Q: The target is a calcium-binding protein from Novosphingobium sp., possibly just one domain of it.

Target sequence: MARIFLSEGETYGTIGPFSATDVIGTNGNETVYVAGNGNAIFDPSFNRGGDEIIIDGDAATFEGARSGSSFLVTGGIGAQIVIPVGAGGTTLTFDDGSFTLLFDGTNVLLGAQVITASPETLDDLESMPALSASFEGPPADTTPPVDSNVLNLG

Starting minibinder: SLAERLRREFEDAFYSLLERNPGLSPFEVLARVAFLAFDTASSEREREIYSDVYREMDEEVMRLEAQ

Backbone model:
Amino acid sequence: MARIFLSEGETYGTIGPFSATDVIGTNGNETVYVAGNGNAIFDPSFNRGGDEIIIDGDAATFEGARSGSSFLVTGGIGAQIVIPVGAGGTTLTFDDGSFTLLFDGTNVLLGAQVITASPETLDDLESMPALSASFEGPPADTTPPVDSNVLNLG
Amino acid sequence: SLAERLRREFEDAFYSLLERNPGLSPFEVLARVAFLAFDTASSEREREIYSDVYREMDEEVMRLEAQ
């Protein structure tokens, strides 16, 4: 498995099939291109809003499945892509459209399609624009836990 | 070690936020802790450690939720 570390605001690509690529981003806005047979695992910095993952192929050539808080993309010409999902959302761009990947507290959604644990073709994605997902970033409360020294949750 | 300290800090933050936010899914709490951790990380190694801890805790939450 290869590991790459993105700089803030970086556009990286294209991730191919030859080695599973572990993508470690920043809290900045990054863009990553993945080939239609790409093998990529994204870190949680991609689930807080503002990031984009561009996947080579039409959405309906892929299947999506949920595993915990992750979205798994398979199909196309051999893709295996793992994307963590959060309330901040992530933009997934296919050749035929862009859709918001979002966790609403209960469901994993790609556009209008509810993603279940069973792999299903990504062919029901038509949704409203991702406006609300784009504004669902981290909570505004930056007050650290009282007297906790963990992570400077400040 | 650095890894042990940052893992402990991440875990402590998770349980603190989970307790303070009983109406949030543990998965969403975990995502919030990861965001704050990446905000404090000062090196690629620190981001790597936090990403690894996130993944391990996500798997653990998934196992507990599946009981």
């Amino acid at each position: 498995m290869a590991r790459i570390f993105l700089s803030e605001g970086e556009t990286y690509g294209t991730i191919g099939p030859f080695s599973a690529t572990d993508v470690i981003g920043t809290n900045g806005n990054e863009t990553v291109y993945v080939a239609g047979n790409g093998n990529a695992i994204f870190d949680p910095s991609f689930n807080r809003g503002g990031d984009e993952i561009i996947i080579d192929g039409d959405a309906a050539t892929f299947e999506g499945a949920r595993s915990g808080s992750s979205f798994l993309v398979t199909g196309g010409i051999g893709a295996q892509i793992v994307i963590p999902v959060g309330a901040g959302g992530t933009t997934l761009t296919f050749d035929d459209g862009s859709f918001t990947l979002l966790f609403d507290g209960t469901n994993v959604l790609l556009g209008a399609q509810v993603i279940t644990a069973s792999p299903e073709t990504l062919d029901d994605l038509e949704s409203m624009p991702a406006l609300s997902a784009s504004f669902e970033g981290p909570p505004a409360d930056t007050t650290p836990p009282v007297d906790s020294n963990v992570l400077n949750l400040g | 070690s650095l890894a042990e300290r940052l893992r402990r800090e991440f875990e402590d933050a998770f349980y603190s936020l989970l307790e303070r936010n009983p109406g949030l899914s543990p998965f969403e709490v975990l995502a919030r802790v990861a965001f704050l951790a990446f905000d404090t990380a000062s090196s690629e190694r620190e981001r790597e450690i936090y990403s690894d801890v996130y993944r391990e805790m996500d798997e653990e939450v998934m196992r507990l939720e599946a009981q």

A: All structures and binding effects here are predictions from modelled interfaces, not measurements.

Q: In helix 2 of the binder, F27 packs against the target's G68 and S69. Would F27K make the binder better?

A: Probably not; it is predicted to be worse, so the starting design remains the parent sequence. With lysine, no reliable binding pose emerges. A flexible, charged chain is likely a poor substitute for a flat ring lying against this target loop.

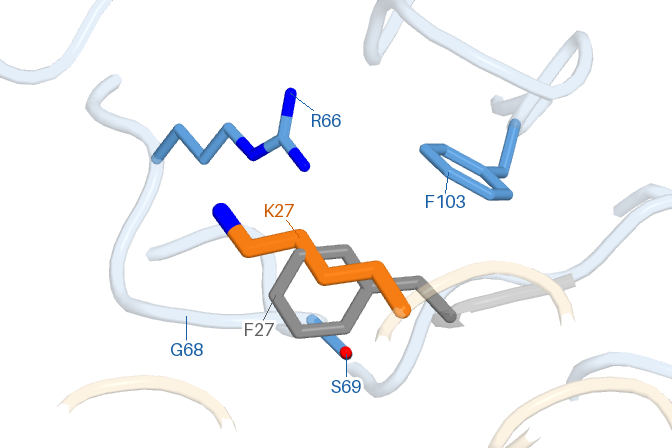
F27K beside target R66, G68, S69 and F103, with the old side chain in gray, the new one in orange and target residues in blue. Dashes in these pictures mark polar contacts in a single prediction; the text follows the consensus of the predictions, so the two can differ.

Q: Binder D58, in helix 3, hydrogen-bonds to target S69. Does D58N improve binding?

A: Yes, predicted binding rises greatly, and this becomes the parent sequence. N58 hydrogen-bonds to the backbone of target S67 and S69 and rests against G68. Unlike aspartate, asparagine can donate hydrogen bonds, which probably suits the loop's exposed backbone. The pose also shifts: binder F27 trades target G68 for R66 and a backbone bond to S69, and L30 reaches S69, while F35 loses target N27 and F38 loses I24.

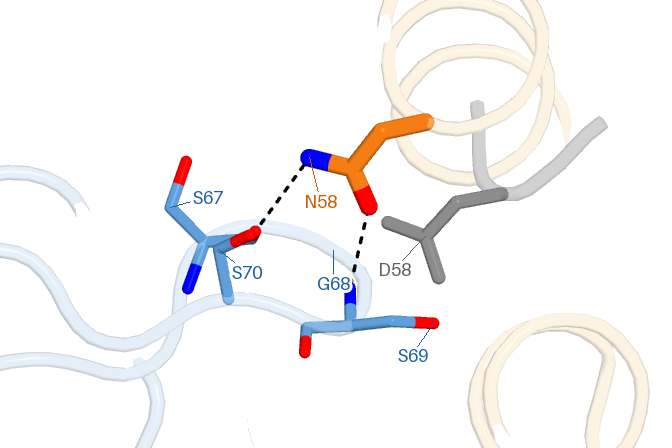
D58N with target S67, G68, S69 and S70.

Q: Binder R55, also in helix 3, forms a salt bridge with target D22 but lies near the positive R3. If we make R55H, do we lose affinity?

A: No, we are predicted to gain it, and H55 joins the parent sequence. Histidine packs against target I41 and hydrogen-bonds to the backbone of F42. Those contacts, plus relief from the repulsion with R3, seem to outweigh the lost salt bridge. In helix 2, binder F27 regains target G68, and A31 now meets F103.

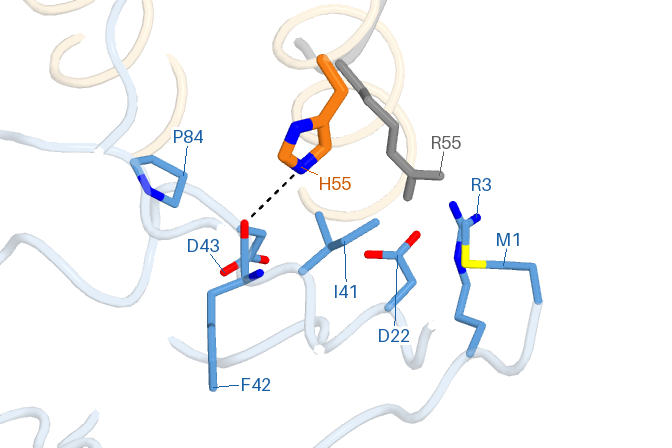
R55H with target R3, D22, I41, F42 and nearby residues.

Q: Binder S51, in helix 3, only grazes target D22, I24 and D43. Does the binder attach better after S51M?

A: No, it is expected to attach far less well. The binder adopts a different pose, in which M51 has no lasting contact with the target. There may simply be no room for a long side chain in the original arrangement.

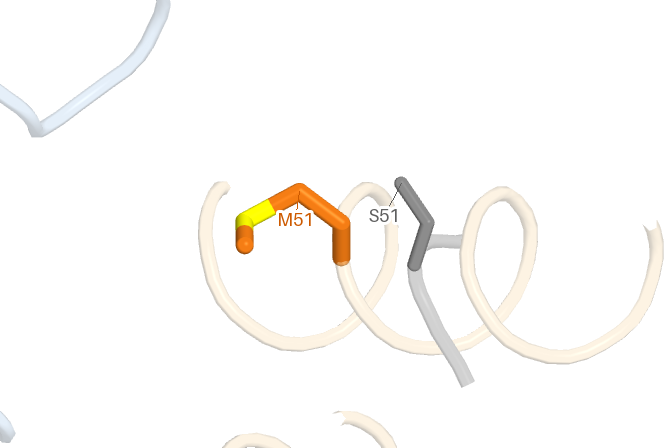
S51M, with the old binder laid onto the new pose and no target residue close enough to draw.

Q: Binder F38, in helix 2, lies against target D43, P44 and S45. Would swapping in F38H be an upgrade?

A: No, it is a large predicted downgrade, with no dependable pose. Histidine's smaller, more polar ring may cover this patch less well than a six-membered aromatic ring does.

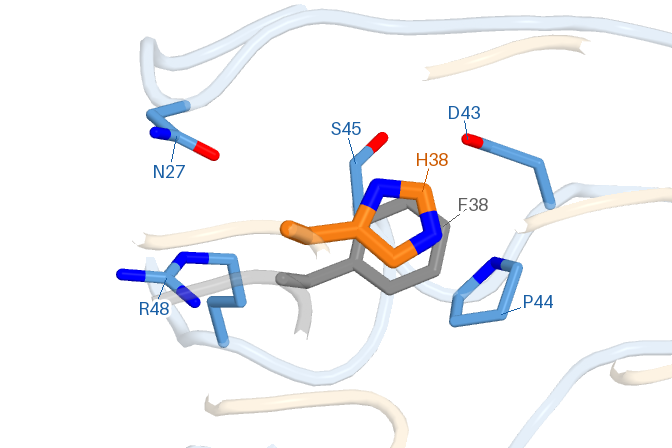
F38H with target N27, D43, P44, S45 and R48.

Q: Binder E28, in helix 2, packs against target F103. Is the E28L design stronger or weaker than the parent sequence?

A: Much weaker, by prediction. Leucine still touches F103, but the pose shifts and binder A31 loses its own contact with that ring. The branched side chain may disturb how the helix sits, so a hydrophobic neighbor does not guarantee that a more hydrophobic residue will help.

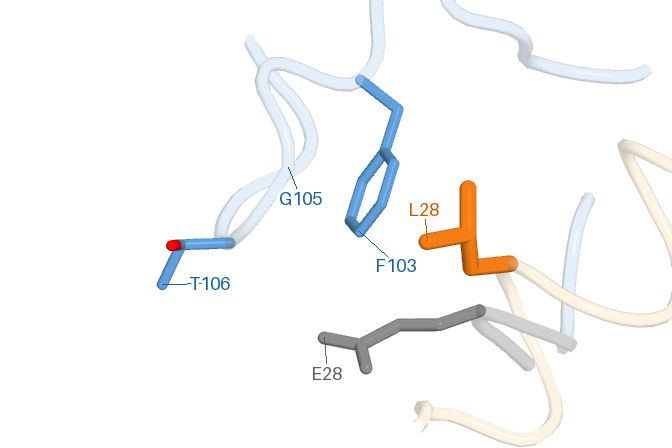
E28L with target F103, G105 and T106.

Q: Binder E9, in helix 1, brushes target L151. F27 now packs against target R66, G68, S69 and F103, with a backbone hydrogen bond to S69. Would E9Y with F27Q make the binder better?

A: Probably not; the pair looks far worse. Y9 finds no stable partner. Q27 keeps G68, F103 and the backbone bond, but loses the packing on R66 and S69. Binder E28 and S51 pick up target G105 and D43, respectively, without making up the difference. Losing the ring is a plausible cause, as with F27K, though the two mutations cannot be separated.

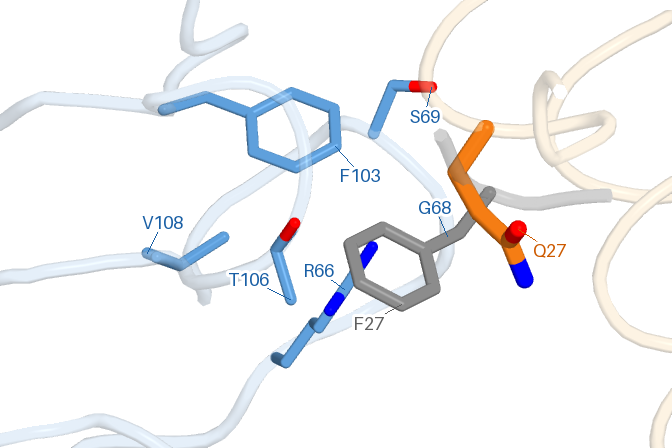
F27Q with target R66, G68, S69, F103, T106 and V108.

Q: Binder E28 rests on target F103, while F35, further along helix 2, only skims target N47, R48, A87 and G88. Does E28K with F35Y improve binding?

A: No, predicted binding is far worse, and no convincing pose is found. One mutation reverses a charge and the other enlarges a ring near the positive R48. Either could be responsible, and there are no new contacts to settle it.

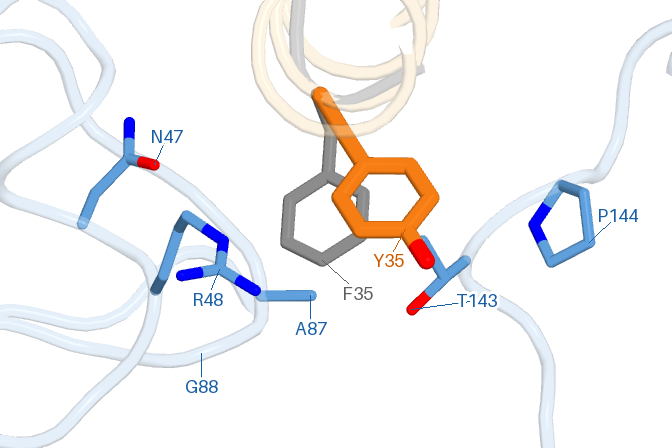
F35Y, laid onto the parent's pose, with target N47, R48, A87, G88 and nearby residues.

Q: Binder L17, in helix 1, has no persistent target contact. If we make L17N, do we lose affinity?

A: No, predicted affinity is about the same, and the parent sequence stays. N17 hydrogen-bonds to the backbone of target L151 and L153 and packs against N152 and L153. These lie at the very end of the target chain, which may be too mobile for new contacts to count for much.

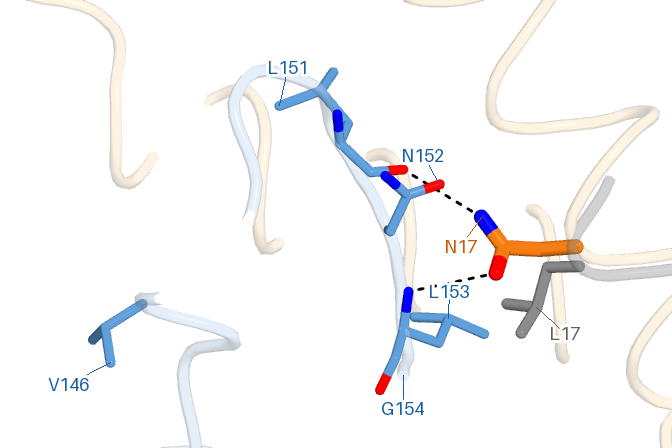
L17N with target V146, L151, N152, L153 and G154.

Q: Binder D12, also in helix 1, makes no consistent contact either. Does the binder attach better after D12G?

A: No, it is predicted to attach far less well. G12 has no regular partner, and binder A31 loses target F103. The contacts explain little here, but glycine tends to destabilize helices and might loosen the fold that supports the interface.

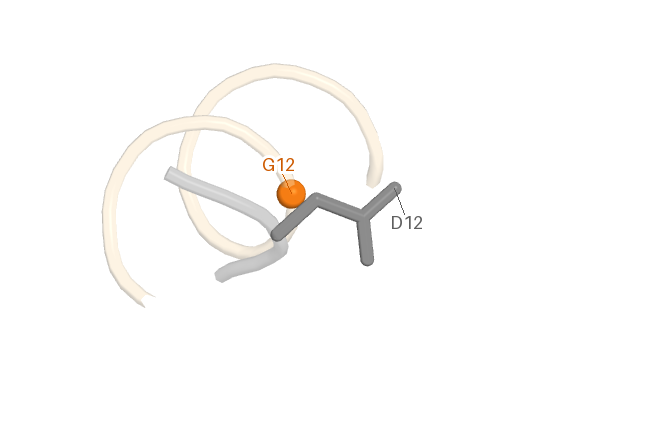
D12G, with no target residue close enough to draw.

Q: Binder E48, in helix 3, forms a salt bridge with target R3 and packs against F5. Would E48K be an upgrade?

A: No, the prediction is a large downgrade. Lysine packs against R3 and F5, but puts a positive charge beside the arginine. Turning attraction into repulsion is the likely cost. Binder F27 gains target V85 and V108, while A31 loses F103.

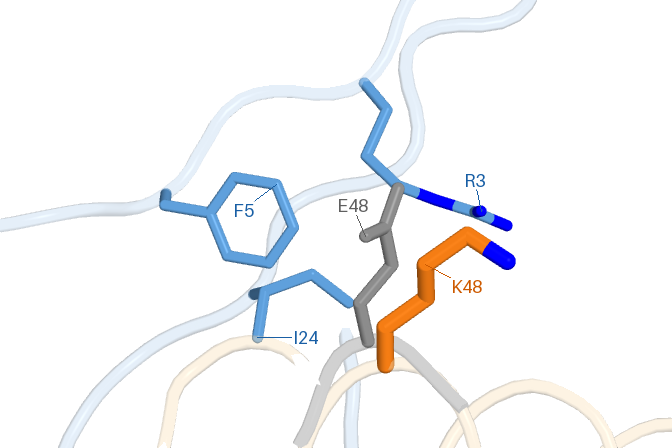
E48K with target R3, F5 and I24.

Q: Binder R20, in helix 1, just reaches target D147, and A37, in helix 2, just reaches L151. Is the design with R20A and A37S stronger or weaker than the parent sequence?

A: Weaker, according to the prediction. Neither new residue holds a target contact. Binder F27 gains target V108, and A31 again loses F103. A lost weak attraction to D147 or serine's lower helix preference could contribute, but neither mutation is tested alone.

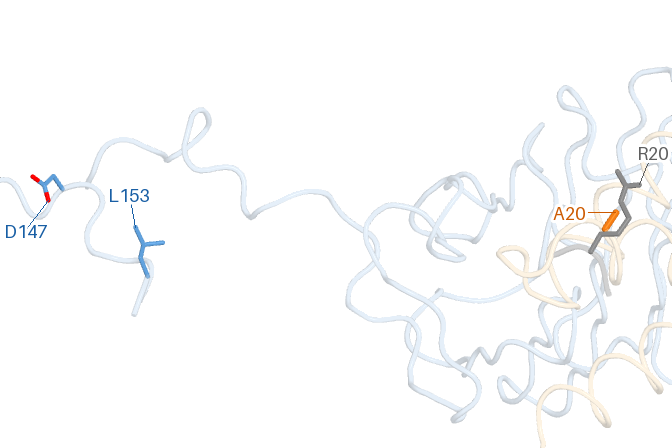
R20A with target D147 and L153.

Q: Binder D52, in helix 3, forms a salt bridge with target R3 while sitting near the negative D22. Would D52Y make the binder better?

A: Probably not; it looks far worse and yields no trustworthy pose. Tyrosine would remove the repulsion with D22, but it also gives up the salt bridge and adds bulk. Together with E48K, this suggests that R3 favors acidic partners.

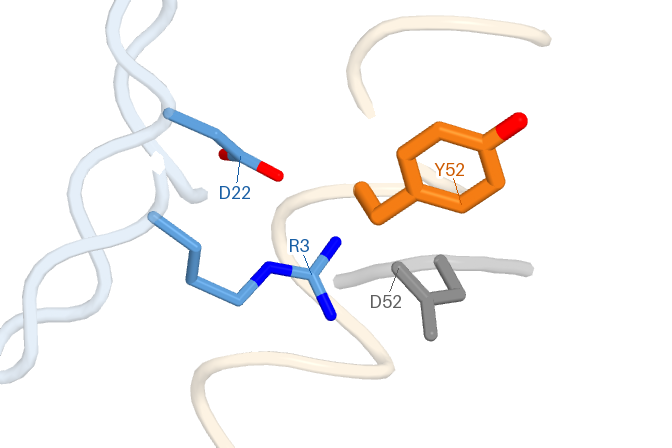
D52Y, laid onto the parent's pose, with target R3 and D22.

Q: Binder F35 has only glancing contact with target N47, R48, A87 and G88. Does F35L improve binding?

A: No, predicted binding is worse. Leucine keeps just a faint touch on R48, and binder A31 loses target F103. It appears to give up the ring's slight contacts while offering nothing new in return.

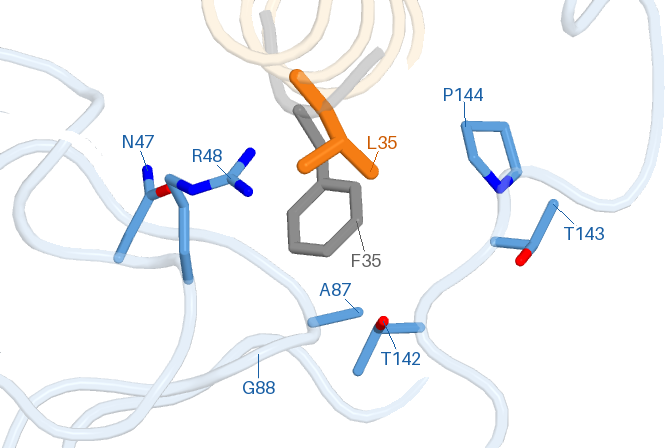
F35L with target N47, R48, A87, G88 and nearby residues.

Q: Take that same lightly engaged F35, along with binder F38, which packs against target D43, P44 and S45. If we make F35G and F38Y, do we lose affinity?

A: No, predicted affinity rises, and both mutations enter the parent sequence. G35 makes a backbone hydrogen bond to target R48. Y38 keeps the old packing, adds R48 and hydrogen-bonds to D43. Tyrosine retains the six-membered ring that histidine lacked and adds a hydroxyl, while glycine may let R48 approach in a way leucine did not. The gain belongs to the pair, since neither is tested alone.

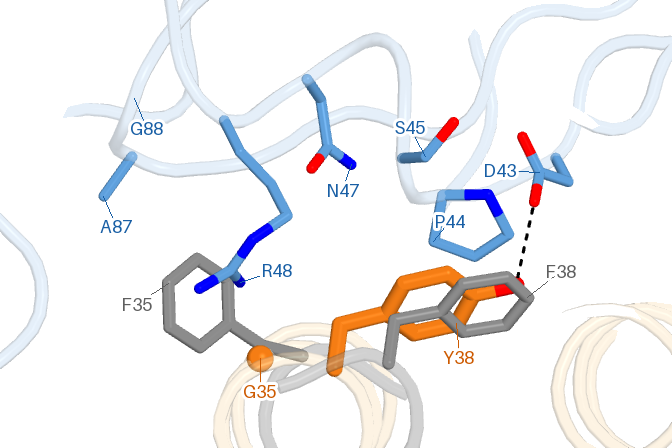
F35G and F38Y with target D43, P44, S45, R48 and nearby residues.

Q: In helix 2, binder R32 has no firm target contact, and in helix 3, Y50 grazes target L151. Does the binder attach better after R32D and Y50H?

A: No, it is expected to attach far less well. Neither new residue engages the target steadily, and the pose shifts. Binder Y38 leaves target P44 for T26, R47 loses T26, and F27 gains V108. The effect seems indirect, perhaps through the binder's own packing, and cannot be assigned to one mutation.

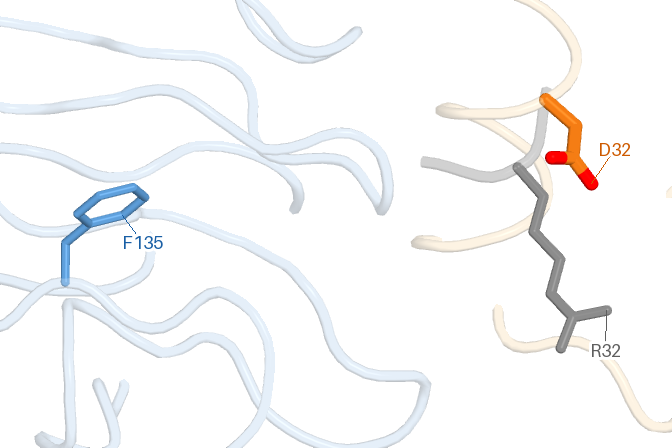
R32D with target F135.

Q: Binder N58 hydrogen-bonds to the backbone of target S67 and S69 and rests against G68. Would N58E be an upgrade?

A: No, it is a steep predicted downgrade, with no reliable pose. Glutamate is longer and, like the original aspartate, has no side-chain hydrogen bond donor. Both acids fare much worse than asparagine, suggesting that this loop prefers a short, neutral amide.

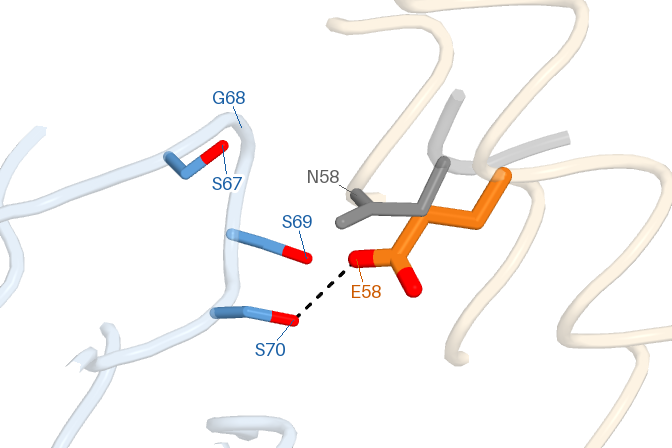
N58E with target S67, G68, S69 and S70.

Q: In the current parent sequence, E9 packs against target V150. Is the E9D design stronger or weaker?

A: Neither; it is predicted to be about on par, so the parent sequence stays. The shorter aspartate has no lasting target contact, which suggests that touching V150 contributes little.

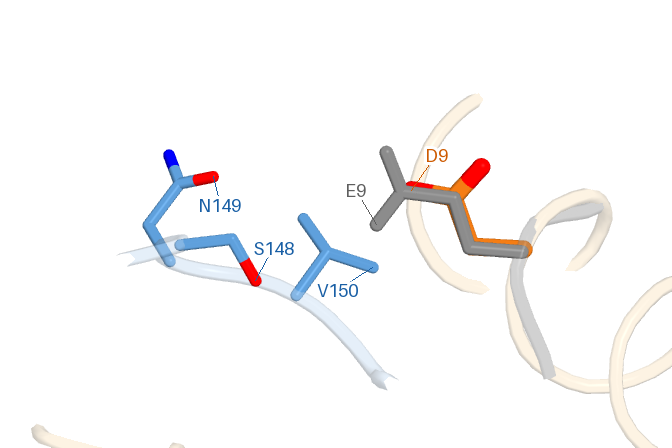
E9D with target S148, N149 and V150.

Q: Binder F27 packs against target R66, G68, S69 and F103 and makes a backbone bond to S69. D39, also in helix 2, forms a salt bridge with target R48. Would F27L with D39Y make the binder better?

A: Probably not; it looks far worse, and no credible pose is found. The pair removes both an aromatic ring and an acidic partner for R48. Either loss could account for the result.

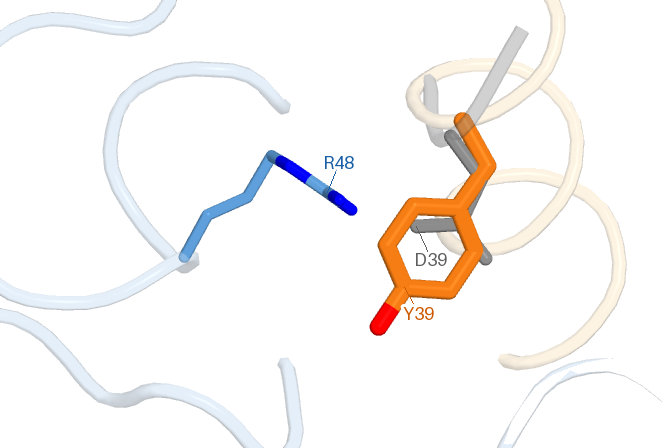
D39Y, laid onto the parent's pose, with target R48.

Q: Which design is best overall?

A: The one carrying F35G, F38Y, R55H and D58N. It is predicted to bind far better than the starting design, with a confidently modelled interface.

Final sequence: SLAERLRREFEDAFYSLLERNPGLSPFEVLARVAGLAYDTASSEREREIYSDVYHEMNEEVMRLEAQ

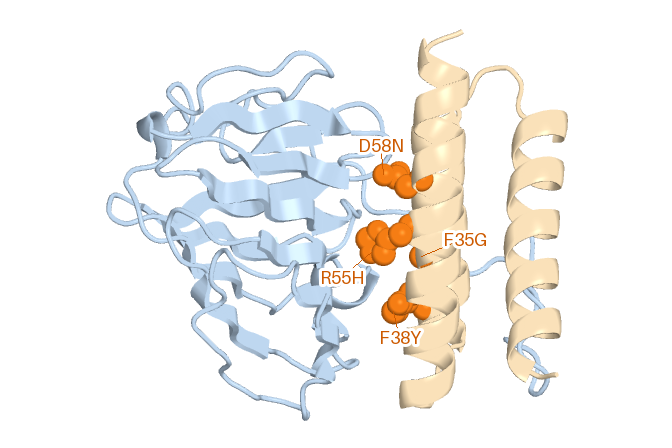
The final complex, with the target in pale blue, the binder in pale orange and the side chains that differ from the start as orange spheres.

Q: What does this target want from a binder?

A: The predictions favor an interface carried by helices 2 and 3. At the target loop from R66 to S69, they favor a neutral amide at binder position 58 and an aromatic ring at 27, which also reaches target F103. Every design replacing F27 fares worse, though only F27K tests that alone. Binder E28 and A31 also rest on F103, and the A31 contact disappears in several weaker designs.

Around target I41 to R48, they favor histidine at binder position 55 and the pairing of glycine at 35 with tyrosine at 38. Acids at binder 48 and 52 suit target R3, and one at 39 may suit R48. Binder R47 and Y54 also hydrogen-bond to the target, but no mutation tests them.

The predictions argue against an acid at binder position 58, a positive charge at 48, a long side chain at 51, leucine at 28 or 35, histidine at 38 and glycine at 12. Extra contacts with the target's tail bring no evident benefit, and even binder residues that hardly touch the target can be costly to change.